The target is a bacterial MOSC domain-containing protein, and the binder is an antibody Fv.

Target sequence: MGSLLGIYLRPAPGASVVGAEEARAVQGRGLEGDHARGGARQVTLLAREAWNEACAEVGTELDPSLRRANLLVEGVDLVRALGGVLRVGEVRIRLRGETTPCRLMEEARPGLLRALAPAGRGGVYGEVIGGGTLRCGDPVELEG

Starting design: VH: EVTLKESGPALVKPTQTLTLTCTFSGFSFGFTYQAIGWIRQPPGKALEWLANIYYNDDKYYNPSLKNRLTISKDTSKNQVVLTMTNMDPVDTATYYCARNSFIGIIVWGQGTMVTVSS VL: DIQMTQSPSSLSASVGDRVTITCLASEDIRIRLAWYQQKPGKAPKLLIYALHFLQSGVPSRFSGSGSGTDYTLTISSLQPEDFATYYCQQMKSKLWTFGGGTKVEIK

Modelled complex:
């Protein structure tokens, strides 16, 4: 069973992410307090396992908030979930595609951009199709 | 690899000020949720958190000891420094430097024993 | 600030026994609980994070559970190397508050 480990909001473009224990997800819009609003990339997700694998390849431990994904999850295969609906507590997210890491990752650690290249390691993005409150600790499951 | 090493005196007299230095390597301060802090353990007793300092220079202190504690960092030297005033024999303990991440305290130094006696 | 009350303070058990250790938080901390093992003469090490995930290298006989304010560490079949003191710690706030510890002694 998967779990929501972290919620990170970007209040403005280029700003450092702000960690939260709760956030409201709004259908069709994304997360309140995040600067991204609407469109295909309403919310982004990162698997902790994938982040850990990338860090191991570059020989260091980096805080996953560096990736600036909105939702950090563990115990769910995000790549396998692409095209489907992920349930996070009461919130439902249709996963649309993989996110592309940028050169900020290479600036944080040489080789990190390449280490994030394998499918799904850089994270995924999606649309909120059922809103509600996200809380760290919420179960994360792919809907059948 | 991330490492932490405590340094400071092994013996301090009552009323003196203890200064402990934590020298770290293998990471850079500047990422969210990163803090280094100090935890002590008197012989045979429980862990007691003292203070921590985050990458943005936010500092937190154990409320019962805060009037005696000062924590600071010097990122150019990869150091975090704890000062504890008015030492007493009850402060005899092993003092650990430790680093957290969002999951918990993942790196501990080996600890340094500080004895407070005449 | 968040207070952590751990019980029992010590226990004795035989190899193969199921052992449970309880930690009470003064407020709801959801998944922001960690468990540490400390062997004599050593620094503590992280066992369990985010309530129930095992740190790398930790045997599957260790498990964490709980909700709201009540949390439990379970060792399903105690082994001789599990003689140690165990601490819970809340991770909800910036204060690194530990429980009082539980010393587990093998009979």
């Amino acid at each position: 069973m998967g779990s929501l480990l972290g919620i990170y909001l970007r209040p403005a473009p280029g700003a450092s992410v702000v960690g939260a224990e709760e956030a409201r997800a709004v259908q069709g819009r994304g997360l309140e307090g995040d600067h991204a609003r609407g469109g295909a990339r309403q919310v982004t997700l990162l698997a902790r396992e994938a982040w850990n694998e990338a860090c191991a390849e570059v020989g260091t431990e980096l805080d996953p908030s560096l990736r600036r994904a909105n939702l950090l999850v563990e115990g769910v295969d995000l790549v396998r979930a692409l095209g489907g609906v992920l349930r996070v507590g009461e919130v439902r997210i249709r996963l649309r595609g993989e996110t592309t890491p940028c050169r900020l990752m290479e600036e944080a650690r040489p080789g990190l951009l390449r280490a994030l290249a394998p499918a799904g390691r850089g994270g995924v993005y999606g649309e909120v199709i059922g809103g509600g409150t996200l809380r760290c600790g919420d179960p994360v499951e792919l809907e059948g | 690899e991330v490492t932490l090493k405590e340094s400071g005196p092994a013996l301090v007299k009552p009323t003196q000020t203890l200064t402990l230095t934590c020298t770290f390597s293998g990471f850079s301060f500047g990422f969210t949720y990163q803090a280094i802090g100090w935890i002590r353990q008197p012989p045979g007793k429980a862990l007691e958190w003292l203070a921590n300092i985050y990458y943005n220079d936010d500092k937190y202190y154990n409320p019962s000891l805060k009037n005696r504690l000062t924590i600071s960092k010097d990122t150019s030297k990869n150091q975090v420094v704890l000062t504890m005033t008015n030492m007493d024999p009850v402060d005899t303990a092993t003092y650990y430097c430790a680093r957290n991440s969002f999951i918990g305290i993942i790196v501990w130094g080996q600890g340094t024993m500080v004895t407070v006696s005449s | 600030d968040i207070q952590m009350t751990q019980s029992p303070s010590s226990l004795s058990a035989s190899v193969g026994d199921r052992v449970t250790i309880t930690c009470l938080a003064s407020e709801d901390i959801r998944i922001r609980l960690a468990w540490y093992q400390q062997k004599p003469g050593k620094a503590p090490k992280l066992l369990i994070y985010a309530l129930h995930f095992l740190q790398s290298g930790v045997p599957s006989r260790f498990s964490g559970s709980g909700s709201g304010t009540d949390y439990t560490l379970t060792i399903s079949s105690l082994q001789p190397e599990d003689f140690a003191t165990y601490y819970c710690q809340q991770m909800k706030s910036k204060l690194w508050t530990f429980g009082g510890g539980t010393k587990v002694e093998i009979k």

The site combines hydrophobic target residues (L5, Y8, V18, L66, L72) with charged ones (E21, R48, E61, E74, D138). Binder residues are marked heavy or light and numbered sequentially along each chain. All structures and outcomes here are computed, and none is measured. Each variant is built on and compared with the template, the best design so far.

## Heavy I106N

Gain, loss or no change from heavy I106N?

Prediction: A large loss. Heavy I106, in CDR-H3, rests against target E61, and with asparagine the antibody has no reliable modelled pose. A short polar side chain may be a poor substitute for that hydrocarbon surface.

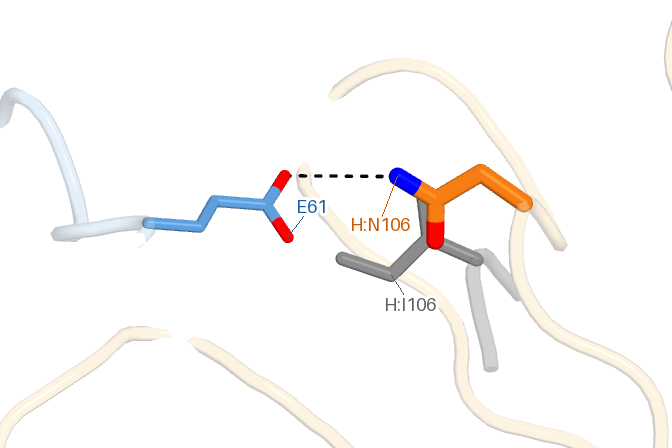
Heavy I106N beside target E61, with the old side chain gray, the new one orange and the target blue. Only one of the repeated predictions is pictured each time, with dashes for its possible hydrogen bonds; the text goes by what most predictions agree on, which may be fewer bonds.

## Light Y49Q

Would dropping light Y49Q from the panel mean missing a better binder?

Prediction: No, expected binding declines sharply. Light Y49, a framework residue, hydrogen-bonds to target R48 and E74 and lies against R48. Glutamine leaves the complex uncertain, perhaps because it offers hydrogen bonds without a ring to position them.

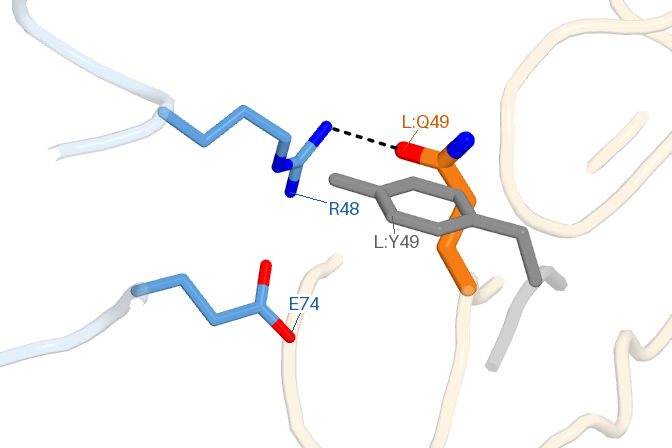
Light Y49Q with target R48 and E74.

## Heavy F102L

Does heavy F102L hurt binding?

Prediction: No, it greatly helps modelled binding, and this variant becomes the template. In CDR-H3, phenylalanine touches target L5, R48, P64 and L72, whereas leucine keeps only L72. Light I31 also loses its packing with target L5 and C136, as does light R32 with target E21. These losses do not explain the gain, though a smaller side chain may be easier to accommodate.

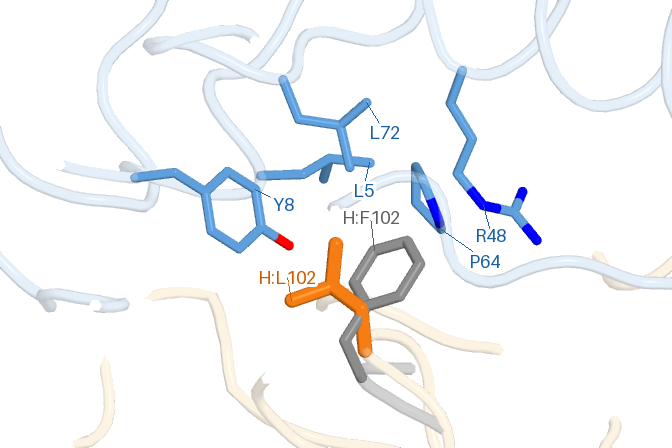
Heavy F102L among target L5, Y8, R48, P64 and L72.

## Heavy F31P/T32F

May I ask whether heavy F31P/T32F is bad news for binding?

Prediction: Yes, very bad news for computed binding. In CDR-H1, heavy F31 meets target L66 and heavy T32 meets target Y8. The variant cannot be placed with confidence. Proline could distort the loop or phenylalanine could crowd it, but their effects are not separated.

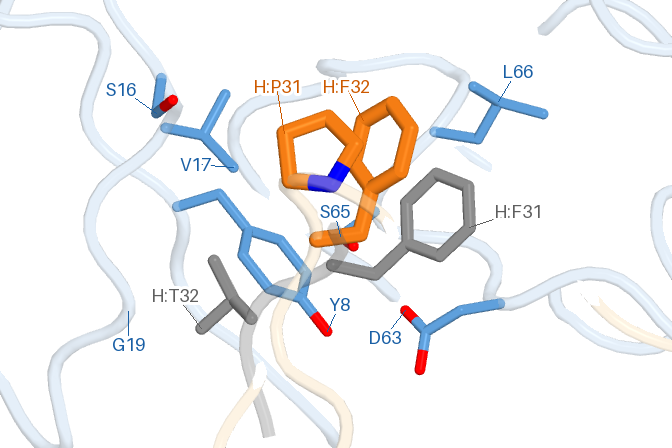
Heavy F31P/T32F laid onto the template's pose, near target Y8 and L66.

## Heavy Y33F/light Y49S

Relative to the template, would heavy Y33F/light Y49S be expected to raise or lower binding?

Prediction: Lower it, most likely by a lot. Heavy Y33, in CDR-H1, contacts target Y8 and G19 and hydrogen-bonds to the A20 backbone. Phenylalanine lacks its hydroxyl, while serine removes the light Y49 ring from target R48 and E74. No dependable pose emerges, and either mutation could be responsible.

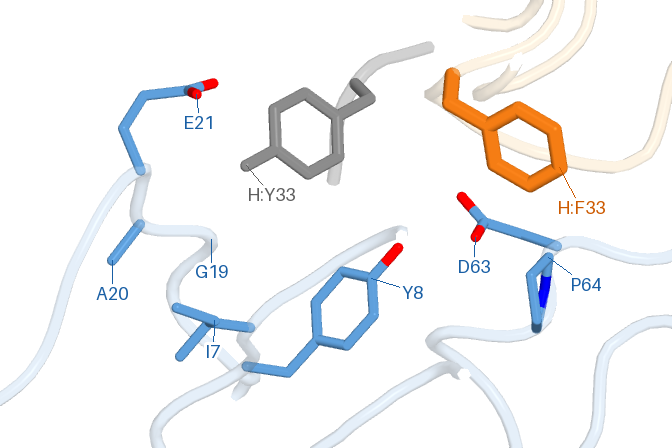
Heavy Y33F with target Y8, G19 and A20.

## Light Y49Q with heavy L102

Gain, loss or no change from light Y49Q, now that the template carries heavy L102?

Prediction: Again a large loss. Here the tyrosine packs against and hydrogen-bonds to both target R48 and E74, and glutamine once more leaves the docking unresolved. The preference for tyrosine holds on both templates.

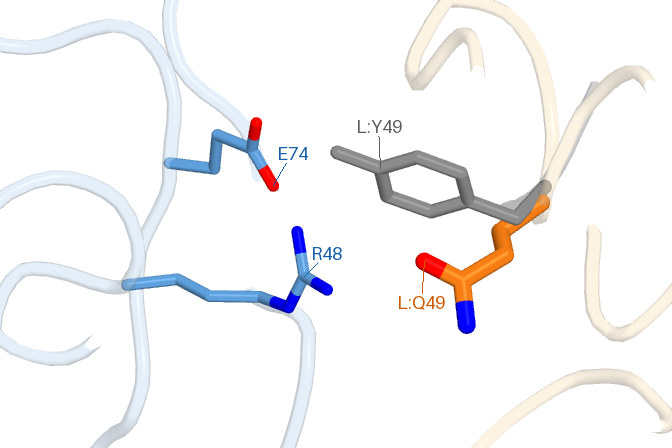
Light Y49Q laid onto the template's pose, beside target R48 and E74.

## Heavy I106K

Would I miss a better binder by skipping heavy I106K?

Prediction: No, it is expected to bind about the same, so the template keeps isoleucine. Heavy I106 now only grazes target E61, while lysine lies along it and forms a salt bridge. The cost of removing water from the charges may cancel the benefit. Lysine's long hydrocarbon stem might explain why it is tolerated where asparagine, on the earlier template, is not.

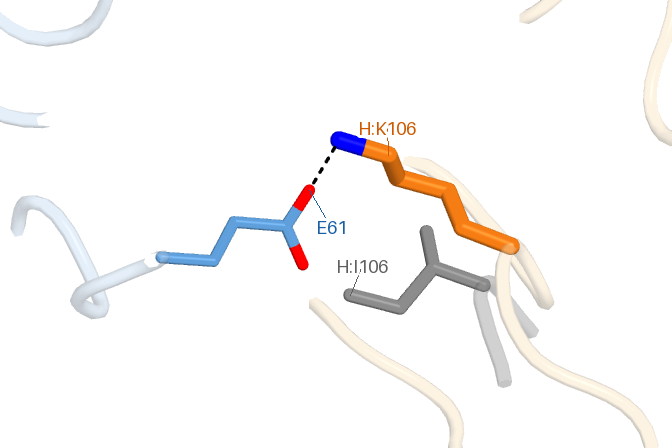
Heavy I106K beside target E61.

## Light F53R

Does light F53R hurt binding?

Prediction: Yes, it badly hurts predicted binding. Light F53, in CDR-L2, covers target S3, L5 and E74. Arginine keeps only E74, with which it forms a salt bridge. Elsewhere, light I31 regains target C136, but light R30 comes close to the like charge of target R135. The new ion pair probably cannot repay the lost hydrophobic contact and possible repulsion.

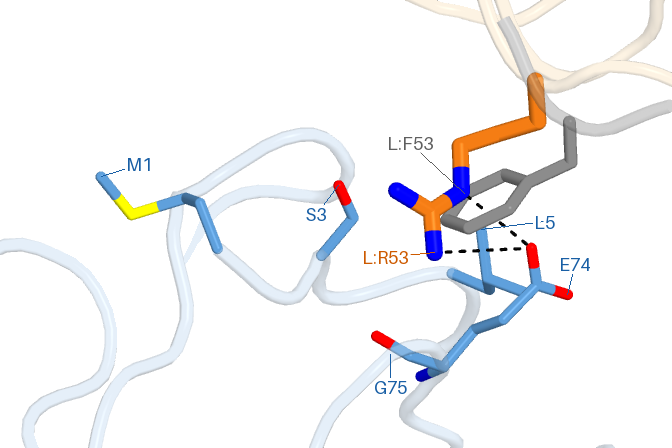
Light F53R with target S3, L5 and E74.

## Heavy Y55W/light F53L

Is heavy Y55W/light F53L bad news for binding?

Prediction: No, it is good news for modelled binding, and both mutations enter the template. In CDR-H2, heavy Y55 has no steady partner, whereas tryptophan reaches target V18. Light L53 stays on target L5, unlike arginine, and also meets R48.

The surroundings shift too. Heavy L102 gains packing with target G19, light I31 with target L5, and light R32 with target E21. Heavy Y33 leaves target Y8, and target R48 loses its contact with heavy I103 and its hydrogen bond with light Y49. Better hydrophobic fit is plausible, but neither mutation can be credited alone.

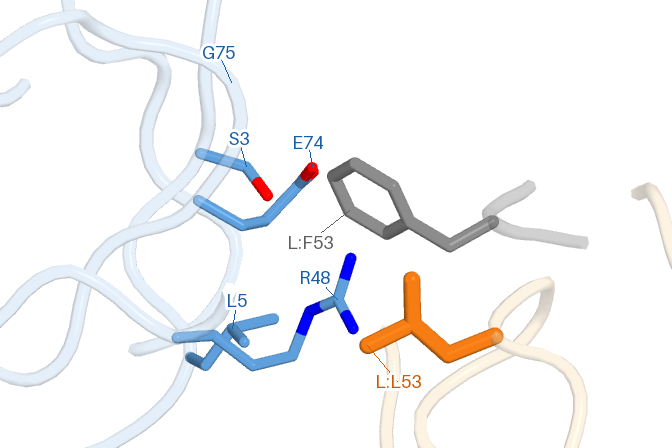
Light F53L with target S3, L5, R48 and E74.

## Heavy Y33S/light R32E

Should heavy Y33S/light R32E raise or lower binding relative to the template?

Prediction: Most likely lower it, and steeply. Light R32, in CDR-L1, forms a salt bridge with target E21, touches C136 and hydrogen-bonds to the L5 backbone. Heavy Y33 sits against target G19. The variant finds no convincing pose. Glutamate would be expected to repel target E21, although losing the tyrosine ring may also matter.

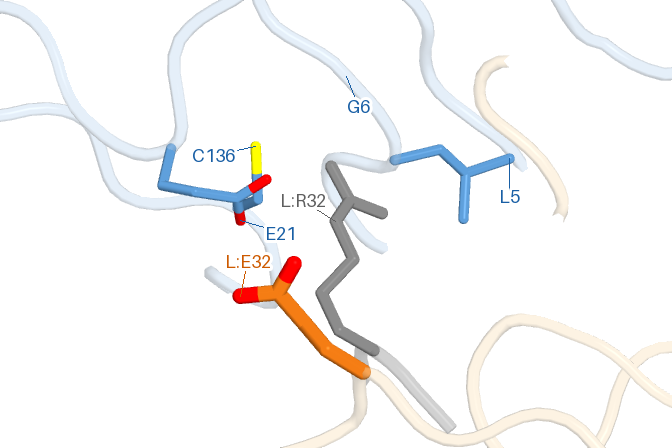
Light R32E laid onto the template's pose, near target L5, E21 and C136.

## Light R30Y

Gain, loss or no change from light R30Y?

Prediction: A large loss. Light R30, in CDR-L1, pairs with the charge of target D138 and hydrogen-bonds to the C136 backbone. With tyrosine the binding geometry is uncertain, suggesting that a neutral ring cannot replace arginine's charged tip.

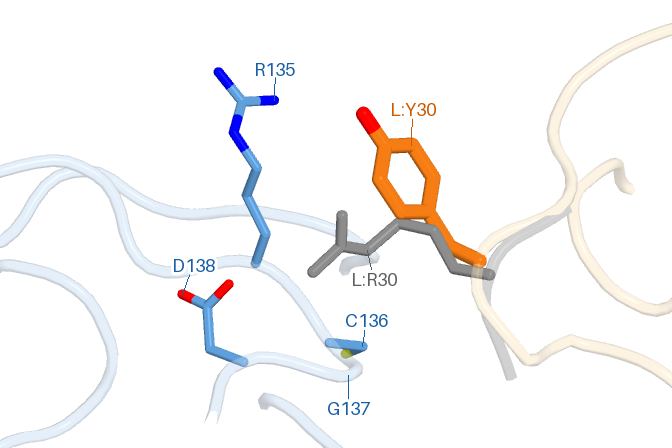
Light R30Y laid onto the template's pose, near target R135, C136 and D138.

## Heavy F31Y/light R32L

If I leave out heavy F31Y/light R32L, do I miss a better binder?

Prediction: No, computed binding falls a long way. Heavy F31 contacts target L66 and L104 in the template, but the variant has no trustworthy pose. Tyrosine adds only a hydroxyl, whereas leucine cannot reproduce light R32's salt bridge to target E21. That makes the light mutation a chemical suspect, without isolating it.

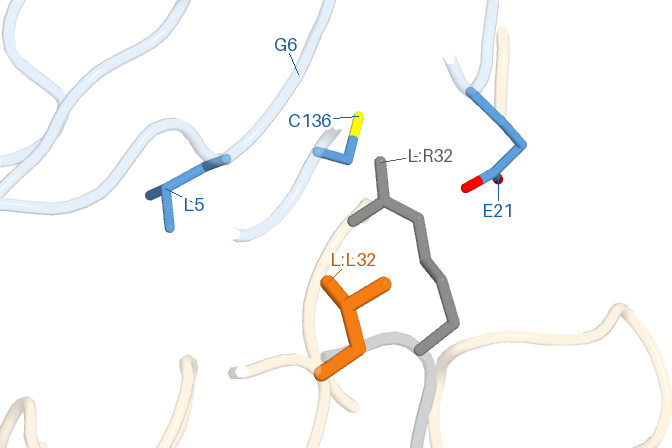
Light R32L with target L5, G6, E21 and C136.

## Heavy F31Y/W55Y

Does heavy F31Y/W55Y hurt binding?

Prediction: No, it helps predicted binding, and this variant becomes the template. Heavy Y31 gives up packing on target L66 and L104 and only brushes S65, L66 and R68. The restored heavy Y55 trades target V18 for contact with S16 and a hydrogen bond to the V17 backbone. Heavy Y33 adds a backbone hydrogen bond to target S65. These polar contacts may underlie the gain, which belongs to the pair.

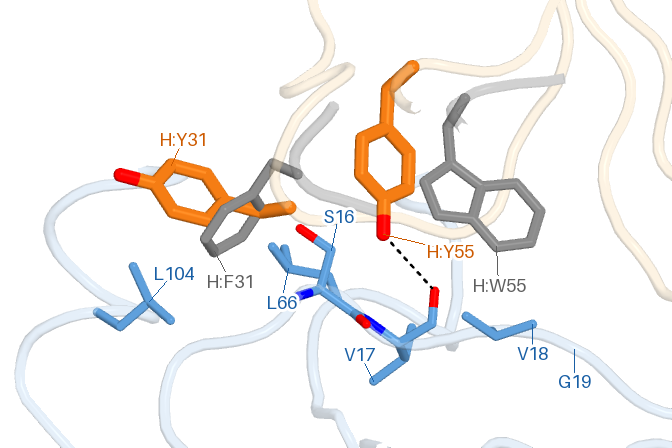
Heavy F31Y/W55Y with target S16, V17, V18, L66 and L104.

## Heavy Y33S/light Q55E

Could you tell me whether heavy Y33S/light Q55E is bad news for binding?

Prediction: Yes, expected binding is far weaker. Heavy Y33 now nestles against target Y8, V17, V18 and G19, while light Q55, in CDR-L2, skims target E61. The variant's placement is unreliable. Serine may leave a gap, glutamate may repel target E61, or both.

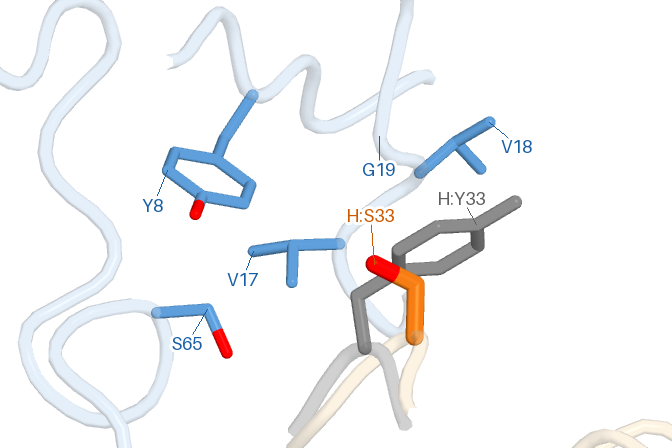
Heavy Y33S among target Y8, V17, V18, G19 and S65.

## What the target wants

The best design carries heavy F31Y/F102L and light F53L. It has a confidently modelled interface and is predicted to bind far better than the start.

Final design: VH: EVTLKESGPALVKPTQTLTLTCTFSGFSFGYTYQAIGWIRQPPGKALEWLANIYYNDDKYYNPSLKNRLTISKDTSKNQVVLTMTNMDPVDTATYYCARNSLIGIIVWGQGTMVTVSS VL: DIQMTQSPSSLSASVGDRVTITCLASEDIRIRLAWYQQKPGKAPKLLIYALHLLQSGVPSRFSGSGSGTDYTLTISSLQPEDFATYYCQQMKSKLWTFGGGTKVEIK

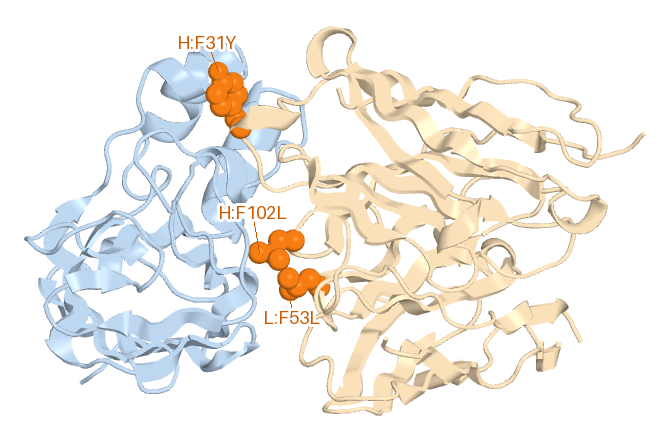
The final complex, with the target pale blue, the binder pale orange and side chains that differ from the start as orange spheres.

The predictions favor arginines at light 30 and 32, facing target D138 and E21 and nearby backbone. They favor medium-sized hydrophobic side chains for packing: light I31, light L53 and heavy I103 around target L5, and heavy L102 against target Y8 and G19. Tyrosines at heavy 33 and 55 suit the target loop from S16 to G19. Light Y49 also seems worth keeping, although it is not among the final design's main contacts.

They argue against glutamine at light 49, asparagine at heavy 106 and tyrosine at light 30. Replacing heavy Y33 or light R32 also looks risky, though that evidence comes only from paired mutations. An added salt bridge is not enough in itself: it brings no predicted gain at heavy 106 and accompanies a large loss at light 53.